# Mutating a minibinder against a Mut7-C RNase domain protein

A tryptophan on a target strand lay amid this binding site, flanked by a proline and a tyrosine on one side and a hydrophobic patch on the other. The target was a Mut7-C RNase domain-containing protein from Desulfatibacillum, and a 90-residue minibinder met it mainly through helix 4, helix 5 and the loop between them. All structures and binding outcomes here were computed, not measured.

Target sequence: MDPLLAVDRSMGRLAKWLRLLGYDTVFDPGMGDREFLSLAEQGRILITRTRALFGKAGEARMVEIVDGDPKVQLAETVKRLGLRIDRSKAFGRCIRCNVPVEPIERERAANRVPDYVFETHQDFAHCPRCKRIYWRGSHQNKGLAMLESVI

Starting binder sequence: MSDLEKRLEALLEEENPNAAKILEFVIAASSGDPEKLEAAIKVLIRYMKKADESGNYELYMKLFAVHTYLRALEEGIDPESYSFLDPFIQ

In silico complex, binder last:
């Protein structure tokens, strides 16, 4: 069972990488501390750099990350939460809207991605909320390899 | 080799190349000239190939994102239509 996550406003790159790996990750730079803490009551593990918040939601529900480097933040998060890279889930969640992407007919991607992408790929998806196009290809494998090397 | 190409190579040879800086440079330096844009893209593809061959996948993803963005602009496509590469552009 994958954990439900929330990342505080200071770690936007970490949040996007966790979403790219397929984890449901709440991130909203406009969210105040009280609302952020309430996410633990909804069953989320809170990931924060804010010392003042640490411990308020209980230790089982909060991870403090000290380092400012997103690669170190990712490595530490993966280690502390026992996360694994599951290639079948990667790129299956919108990095902006945090919802699962949905397959679309290839024709709906026409003129919404560059021609070389459209001509060399058959399987397209989109975010049902923001409509951004996703596709699977060799670049995804290389992006995952980069993230695996960090971890 | 043109001034654009030399300056682009210098950016690509930096210790930690910055994808946003490279993208901004190419857009400004090509100035809407399709021949200059294509010359820049050829340099990017050459460096992407080198990154792939050496297993430098961080650089590869940065340059893939820059290349795809430039192709979208060239074709009149909104690059925001597929911005899942954003985590790699930084």
């Amino acid at each position: 069972m994958d954990p439900l996550l929330a990342v505080d406003r200071s770690m936007g790159r970490l949040a996007k990488w966790l979403r790219l790996l397929g984890y449901d990750t709440v991130f909203d730079p406009g969210m105040g501390d009280r609302e952020f803490l309430s996410l633990a009551e909804q069953g989320r593990i809170l990931i924060t750099r804010t010392r003042a918040l640490f411990g308020k939601a209980g230790e089982a529900r909060m991870v403090e990350i000290v380092d400012g480097d997103p690669k170190v933040q990712l490595a530490e998060t993966v280690k502390r939460l026992g996360l694994r890279i599951d290639r079948s889930k990667a790129f299956g969640r919108c990095i902006r809207c945090n919802v699962p992407v949905e397959p679309i007919e290839r024709e709906r991607a026409a003129n919404r991605v560059p021609d070389y992408v459209f001509e060399t790929h058959q399987d397209f998806a989109h975010c049902p909320r923001c409509k951004r196009i996703y596709w699977r290809g060799s670049h995804q494998n290389k992006g995952l390899a980069m993230l695996e090397s960090v971890i | 080799m043109s001034d654009l190409e030399k300056r682009l190579e210098a950016l690509l040879e930096e210790e930690n190349p910055n994808a946003a800086k490279i993208l901004e440079f190419v857009i400004a330096a090509s100035s809407g000239d399709p021949e200059k844009l294509e010359a820049a893209i050829k340099v990017l593809i050459r460096y992407m190939k080198k990154a792939d061959e050496s297993g430098n996948y961080e650089l590869y993803m940065k340059l893939f994102a820059v290349h795809t963005y430039l192709r979208a602009l060239e074709e009149g496509i909104d690059p925001e239509s597929y911005s899942f590469l954003d985590p790699f552009i930084q």

Each round put two mutations into the baseline, meaning the best binder up to that point.

## Helix 4, the loop and the helix 5 proline

Round 1 combined Met61Trp and Glu80Trp. Met61 had rested against target Lys142 and Gly143, while Glu80 formed salt bridges with target Arg96 and Arg132. Once both were made, predicted recognition deteriorated sharply. Trp61 reached target Trp17, Leu20 and Phe91, but binder Phe88 lost touch with Leu20, and Trp80 kept only a backbone hydrogen bond. Competition for the hydrophobic patch and the missing salt bridges were both plausible costs.

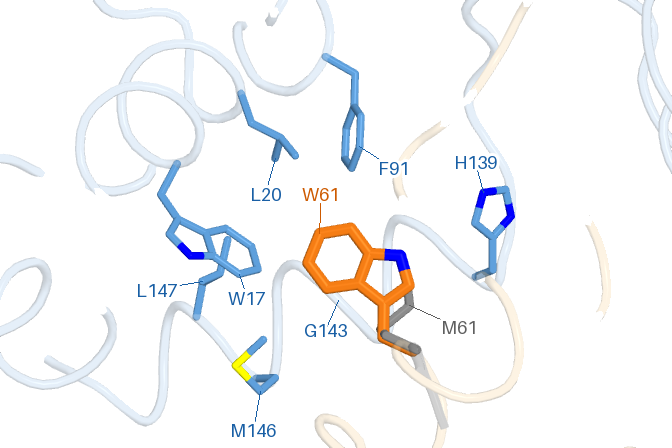
Met61Trp near target Trp17, Leu20 and Phe91, with the old side chain gray, the new one orange and target residues blue. In every panel, a dashed line is a polar contact in that particular model; the text follows the consensus of the predictions, so the two can differ.

Round 2 tried Glu75Val and Ile77Val. Glu75 had touched target Pro114 and hydrogen-bonded to the backbone of target Asp115, despite their like charges. Ile77 lay along target Asn111, Arg112 and Val113. The affinity prediction was a steep decline from the baseline. Val75 only grazed Asp115 and Val77 no longer reached Asn111, suggesting that the valines were too short.

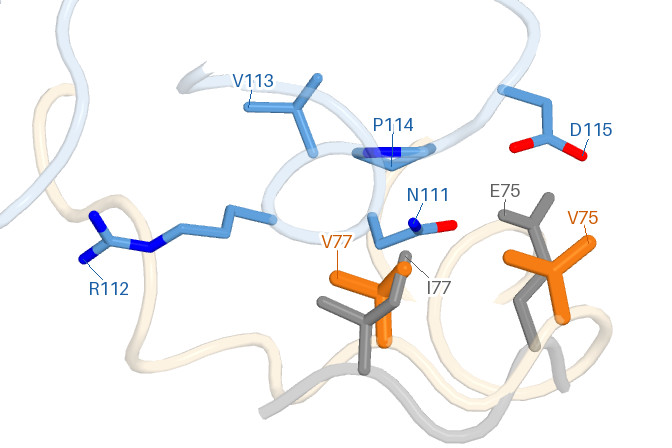
Glu75Val and Ile77Val along target Asn111 through Asp115.

Round 3 paired Ala72Leu with Pro87His. Ala72 had skimmed target Pro114, and Pro87 sat against target Lys16, Trp17 and Ile95. Bearing these mutations, the binder was predicted to bind much less strongly. Leu72 settled against Pro114, but His87 made little contact, and binder Phe84 and Phe88 lost some packing. Proline's compact ring may have helped seat helix 5.

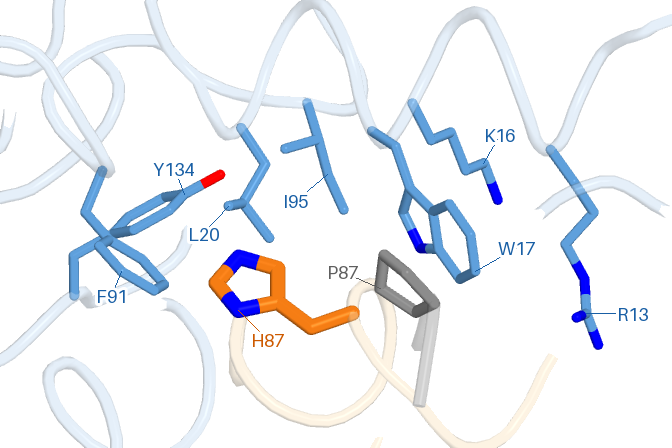
Pro87His beside target Lys16, Trp17 and Ile95.

Round 4 used Glu75Leu and Glu80Ile, replacing the glutamates that engaged the target's Asp115 backbone and arginine pair. Following these changes, modelled binding was far weaker. Leu75 touched target Pro114 and Ile80 touched target Arg132, but nonpolar contact apparently could not replace the side-chain hydrogen bond and salt bridges.

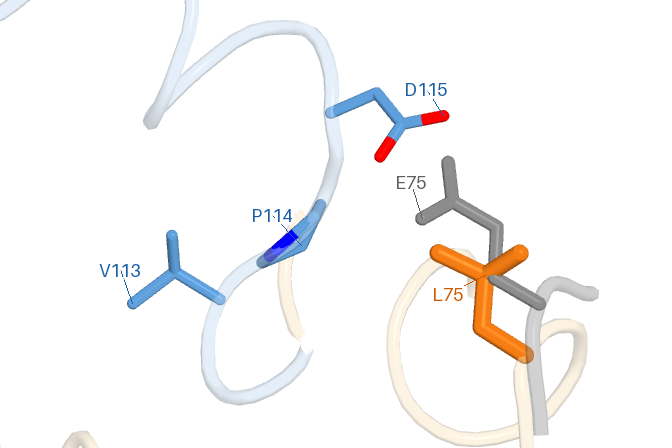
Glu75Leu beside target Val113, Pro114 and Asp115.

Round 5 made Glu75Trp, again beside target Asp115, and Ser81Ala, where the serine had paired backbone to backbone with target Ile133. With these, the modelled complex seemed much more loosely bound. Ala81 preserved the pairing, while Trp75 covered target Pro114 and Asp115 without the hydrogen bond. That bond looked like a recurring loss, although nearby packing suffered too.

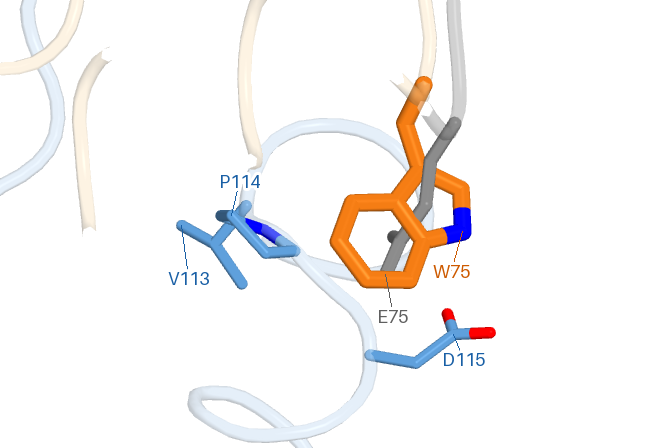
Glu75Trp beside target Pro114 and Asp115.

Round 6 introduced Ser81Pro at the backbone pairing and Pro87Tyr at the contact with target Lys16, Trp17 and Ile95. When both were made, predicted recognition deteriorated. Pro81, which has no amide hydrogen to donate, lost the pairing, though its backbone bonded to target Arg132. Tyr87 contacted target Leu20 and Ile95, possibly pushing binder Phe88 off Leu20.

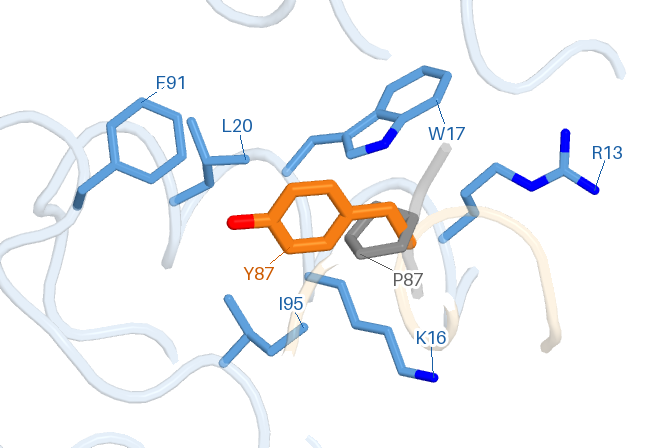
Pro87Tyr near target Trp17, Leu20 and Ile95.

Round 7 brought Thr68Phe and Glu80Asp. Thr68 had touched target Pro114 and hydrogen-bonded to target Tyr116, while Glu80 bridged the target arginines. Computed affinity declined from the baseline. Phe68 gained target Val117 and Trp135 but gave up the hydrogen bond. Asp80 kept its charge yet lost the salt bridges, which suggested that reach mattered too.

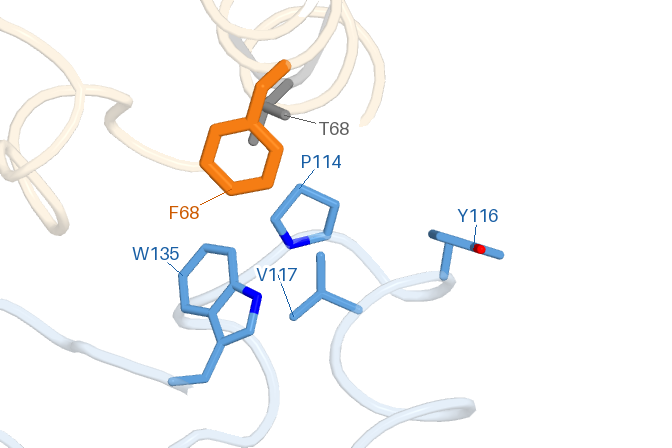
Thr68Phe among target Pro114, Tyr116, Val117 and Trp135.

## Around target Arg112 and His139

Round 8 combined Asn18Asp, at a position with no lasting target contact, and Ser81Asp, at the pairing with target Ile133. Carrying both, the binder was expected to bind with about the same strength. Asp81 kept the pairing and added a salt bridge to target Arg112, perhaps offset by the cost of stripping water from the charges. The starting design remained the baseline.

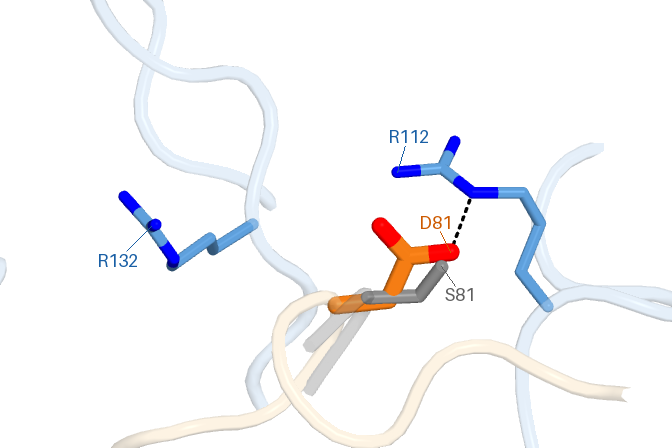
Ser81Asp with target Arg112 and Arg132.

Round 9 tried Met61Asn and Leu85Tyr. Met61 had contacted target Lys142 and Gly143, whereas Leu85 had no consistent partner. Following these mutations, predicted binding was far weaker. The binder could not be placed reliably, so no contacts were available to explain the drop.

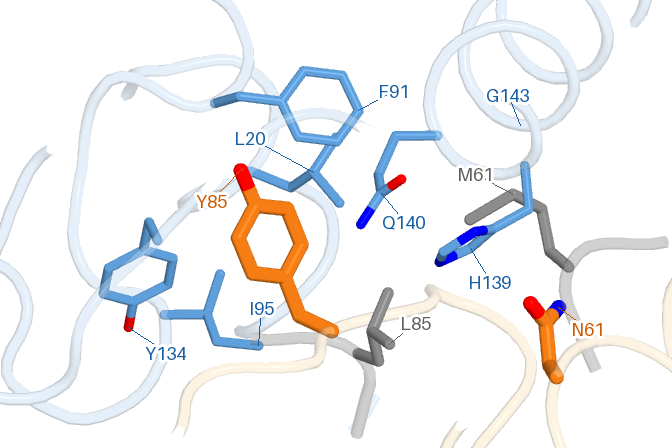
Met61Asn and Leu85Tyr with target Phe91, Tyr134, His139 and Gly143.

Round 10 paired Phe64Tyr with Ser81Asn. Phe64 had leaned on target His139, and Ser81 contributed its backbone pairing. With these mutations, the modelled complex seemed more tightly bound, and it became the baseline. Tyr64 kept His139, added packing against target Tyr116 and hydrogen-bonded to target Trp135. Asn81 retained the pairing and bonded to the backbone of target Arg112. Either or both may have helped by adding a polar contact while preserving the old role.

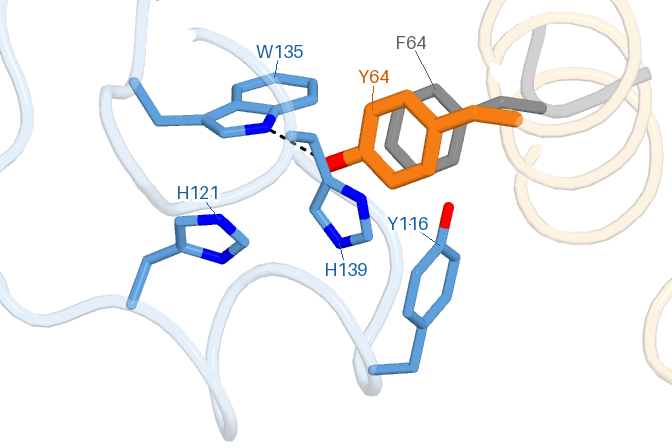
Phe64Tyr among target Tyr116, His121, Trp135 and His139.

## Along the length of helix 4

Round 11 made Glu58Ile and Tyr60Phe. Glu58 had formed a salt bridge with target Lys71 and touched target Met146, while Tyr60 lay against target His139 and Lys142. Once these were made, predicted recognition deteriorated badly. No dependable binding geometry emerged, so blaming the removed charge or hydroxyl was only a guess.

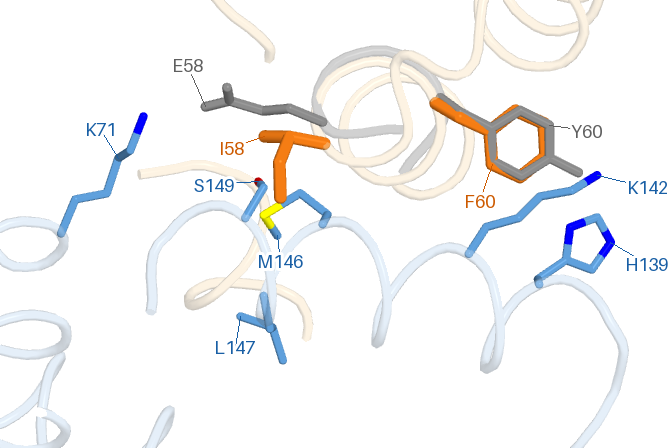
Glu58Ile and Tyr60Phe, overlaid on the earlier design's pose, near target Lys71, His139, Lys142 and Met146.

Round 12 tested Glu75His and Leu85Val. Glu75 still bonded to the target's Asp115 backbone, and in this baseline Leu85 touched target Trp135. The affinity prediction was a large decline. His75 kept the packing without the hydrogen bond, Val85 lost its contact, and binder Asn81 lost its bond to target Arg112. Any of these could have contributed.

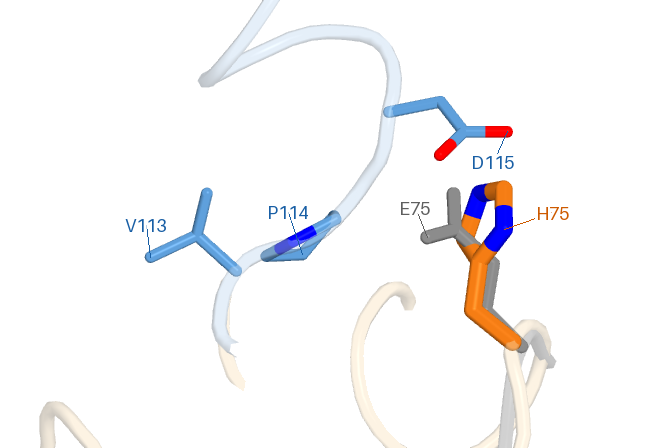
Glu75His beside target Val113, Pro114 and Asp115.

Round 13 combined Tyr57Lys and Ala72Thr. Tyr57 had covered target Lys142, Ala145 and Met146, and Ala72 just brushed target Pro114. Bearing this pair, the binder was predicted to bind far less strongly. Its placement was uncertain, though trading an aromatic ring for a positive charge beside Lys142 was a plausible liability.

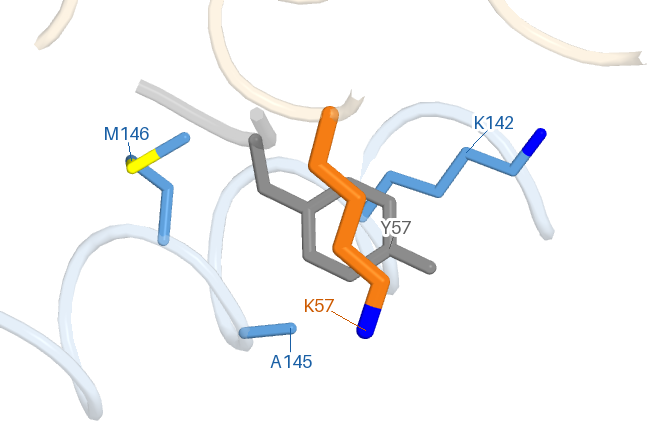
Tyr57Lys with target Lys142, Ala145 and Met146.

Round 14 tried Tyr64Leu and Asn81Asp. Tyr64 had engaged target Tyr116, Trp135 and His139, and Asn81 the backbones of target Arg112 and Ile133. Following these changes, the binder was expected to bind more weakly. Leu64 retained only His139, while Asp81 exchanged the Arg112 backbone bond for a salt bridge. The lost hydrogen bonds probably mattered, but the two effects could not be separated.

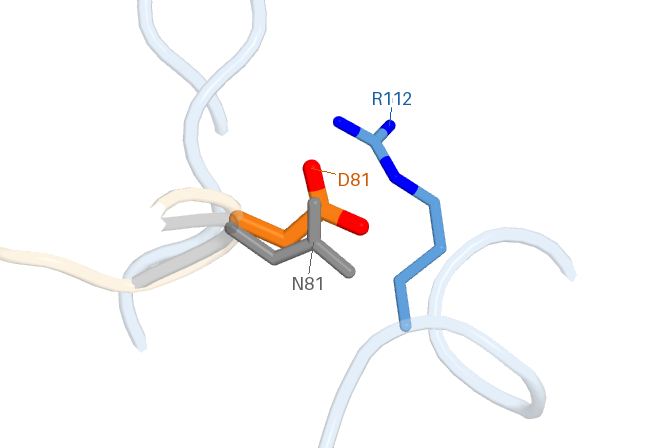
Asn81Asp beside target Arg112.

## The aromatic residues of the loop and helix 5

Round 15, still on the round 10 baseline, made Phe84Tyr and Phe88Ile. Phe84 had nestled against target Phe91, Tyr134 and Trp135, and Phe88 against target Trp17, Leu20, Phe91 and Met146. With these mutations, the computed complex seemed far looser. There was no trustworthy pose to inspect, but a smaller, branched isoleucine may have covered that broad patch poorly.

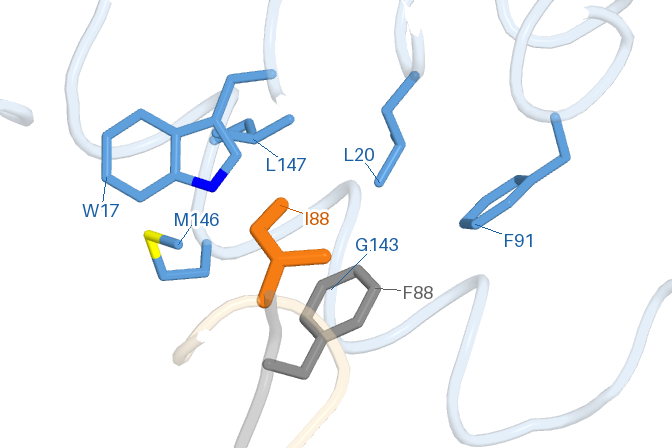
Phe88Ile with target Trp17, Leu20, Phe91 and Met146.

Round 16 paired Tyr82Phe with Phe84Tyr. Tyr82 had contacted target Val113, Pro114, Ile133 and Trp135, and Phe84 the target's aromatic cluster. Once both were made, predicted recognition improved, and both were carried forward. Phe82 kept its partners except Ile133, while Tyr84 kept its packing and hydrogen-bonded to target His139. That bond may have helped, as may removing a hydroxyl from the nonpolar surroundings of position 82. The result also pointed to Phe88Ile as the likelier problem in round 15.

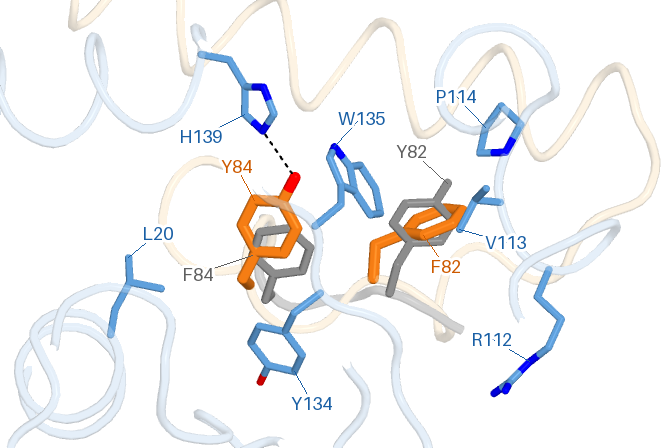
Tyr82Phe and Phe84Tyr near target Val113, Pro114, Tyr134, Trp135 and His139.

Round 17 tested Asn81Met and Tyr84Arg. Asn81 had bonded to the backbones of target Arg112 and Ile133, and Tyr84 linked the target's aromatic cluster and His139. Predicted affinity fell far below the baseline. The pose was too uncertain to interpret, although methionine lacked asparagine's side-chain amide and arginine plausibly fitted the cluster poorly.

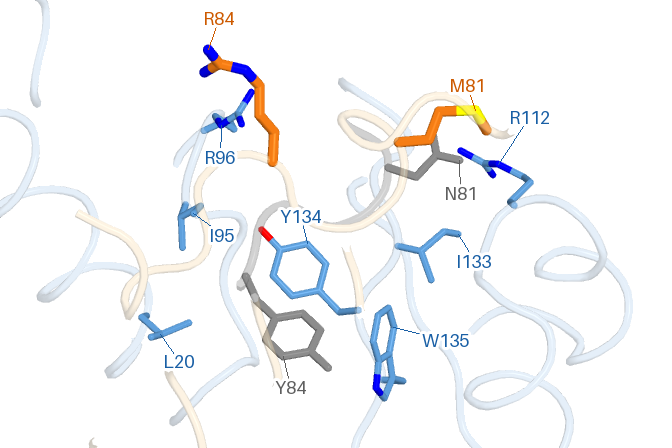
Asn81Met and Tyr84Arg, overlaid on the earlier design's pose, near target Arg112, Ile133, Tyr134 and Trp135.

## The whole interface

The best design came from round 16. It carried Phe64Tyr, Ser81Asn, Tyr82Phe and Phe84Tyr, and was predicted to bind far better than the start.

Final binder sequence: MSDLEKRLEALLEEENPNAAKILEFVIAASSGDPEKLEAAIKVLIRYMKKADESGNYELYMKLYAVHTYLRALEEGIDPENFSYLDPFIQ

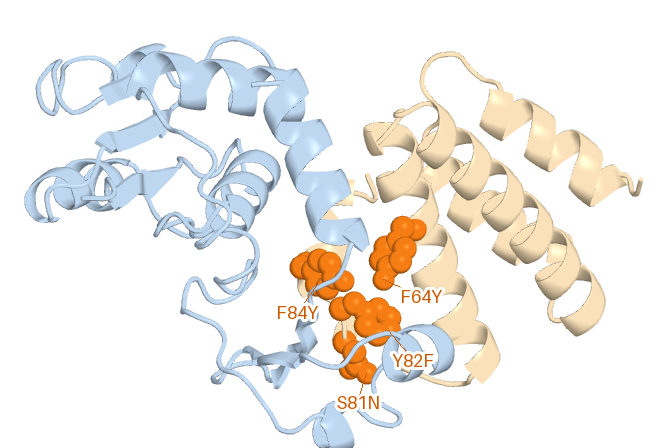
The final complex, with the target pale blue, the binder pale orange and side chains that differ from the start as orange spheres.

Because mutations came in pairs, preferences at single positions remained inferences. The predictions favored aromatic binder residues around target Trp135, with tyrosines at 64 and 84 offering hydrogen bonds and phenylalanine at 82 supplying packing. They favored asparagine at 81 and glutamate at 75 for the target's backbone, and a full-length glutamate at 80 for its arginines. They also favored keeping binder Tyr57, Glu58, Tyr60, Met61 and Thr68 along helix 4, Ile77 in the loop, and Leu85, Pro87 and Phe88 against the target's hydrophobic surface.

The predictions went against trading polar anchors for hydrophobic bulk, shortening side chains that already reached their partners, crowding binder Phe88 and removing aromatic rings. They favored small changes that preserved most of the packing while adding hydrogen bonds.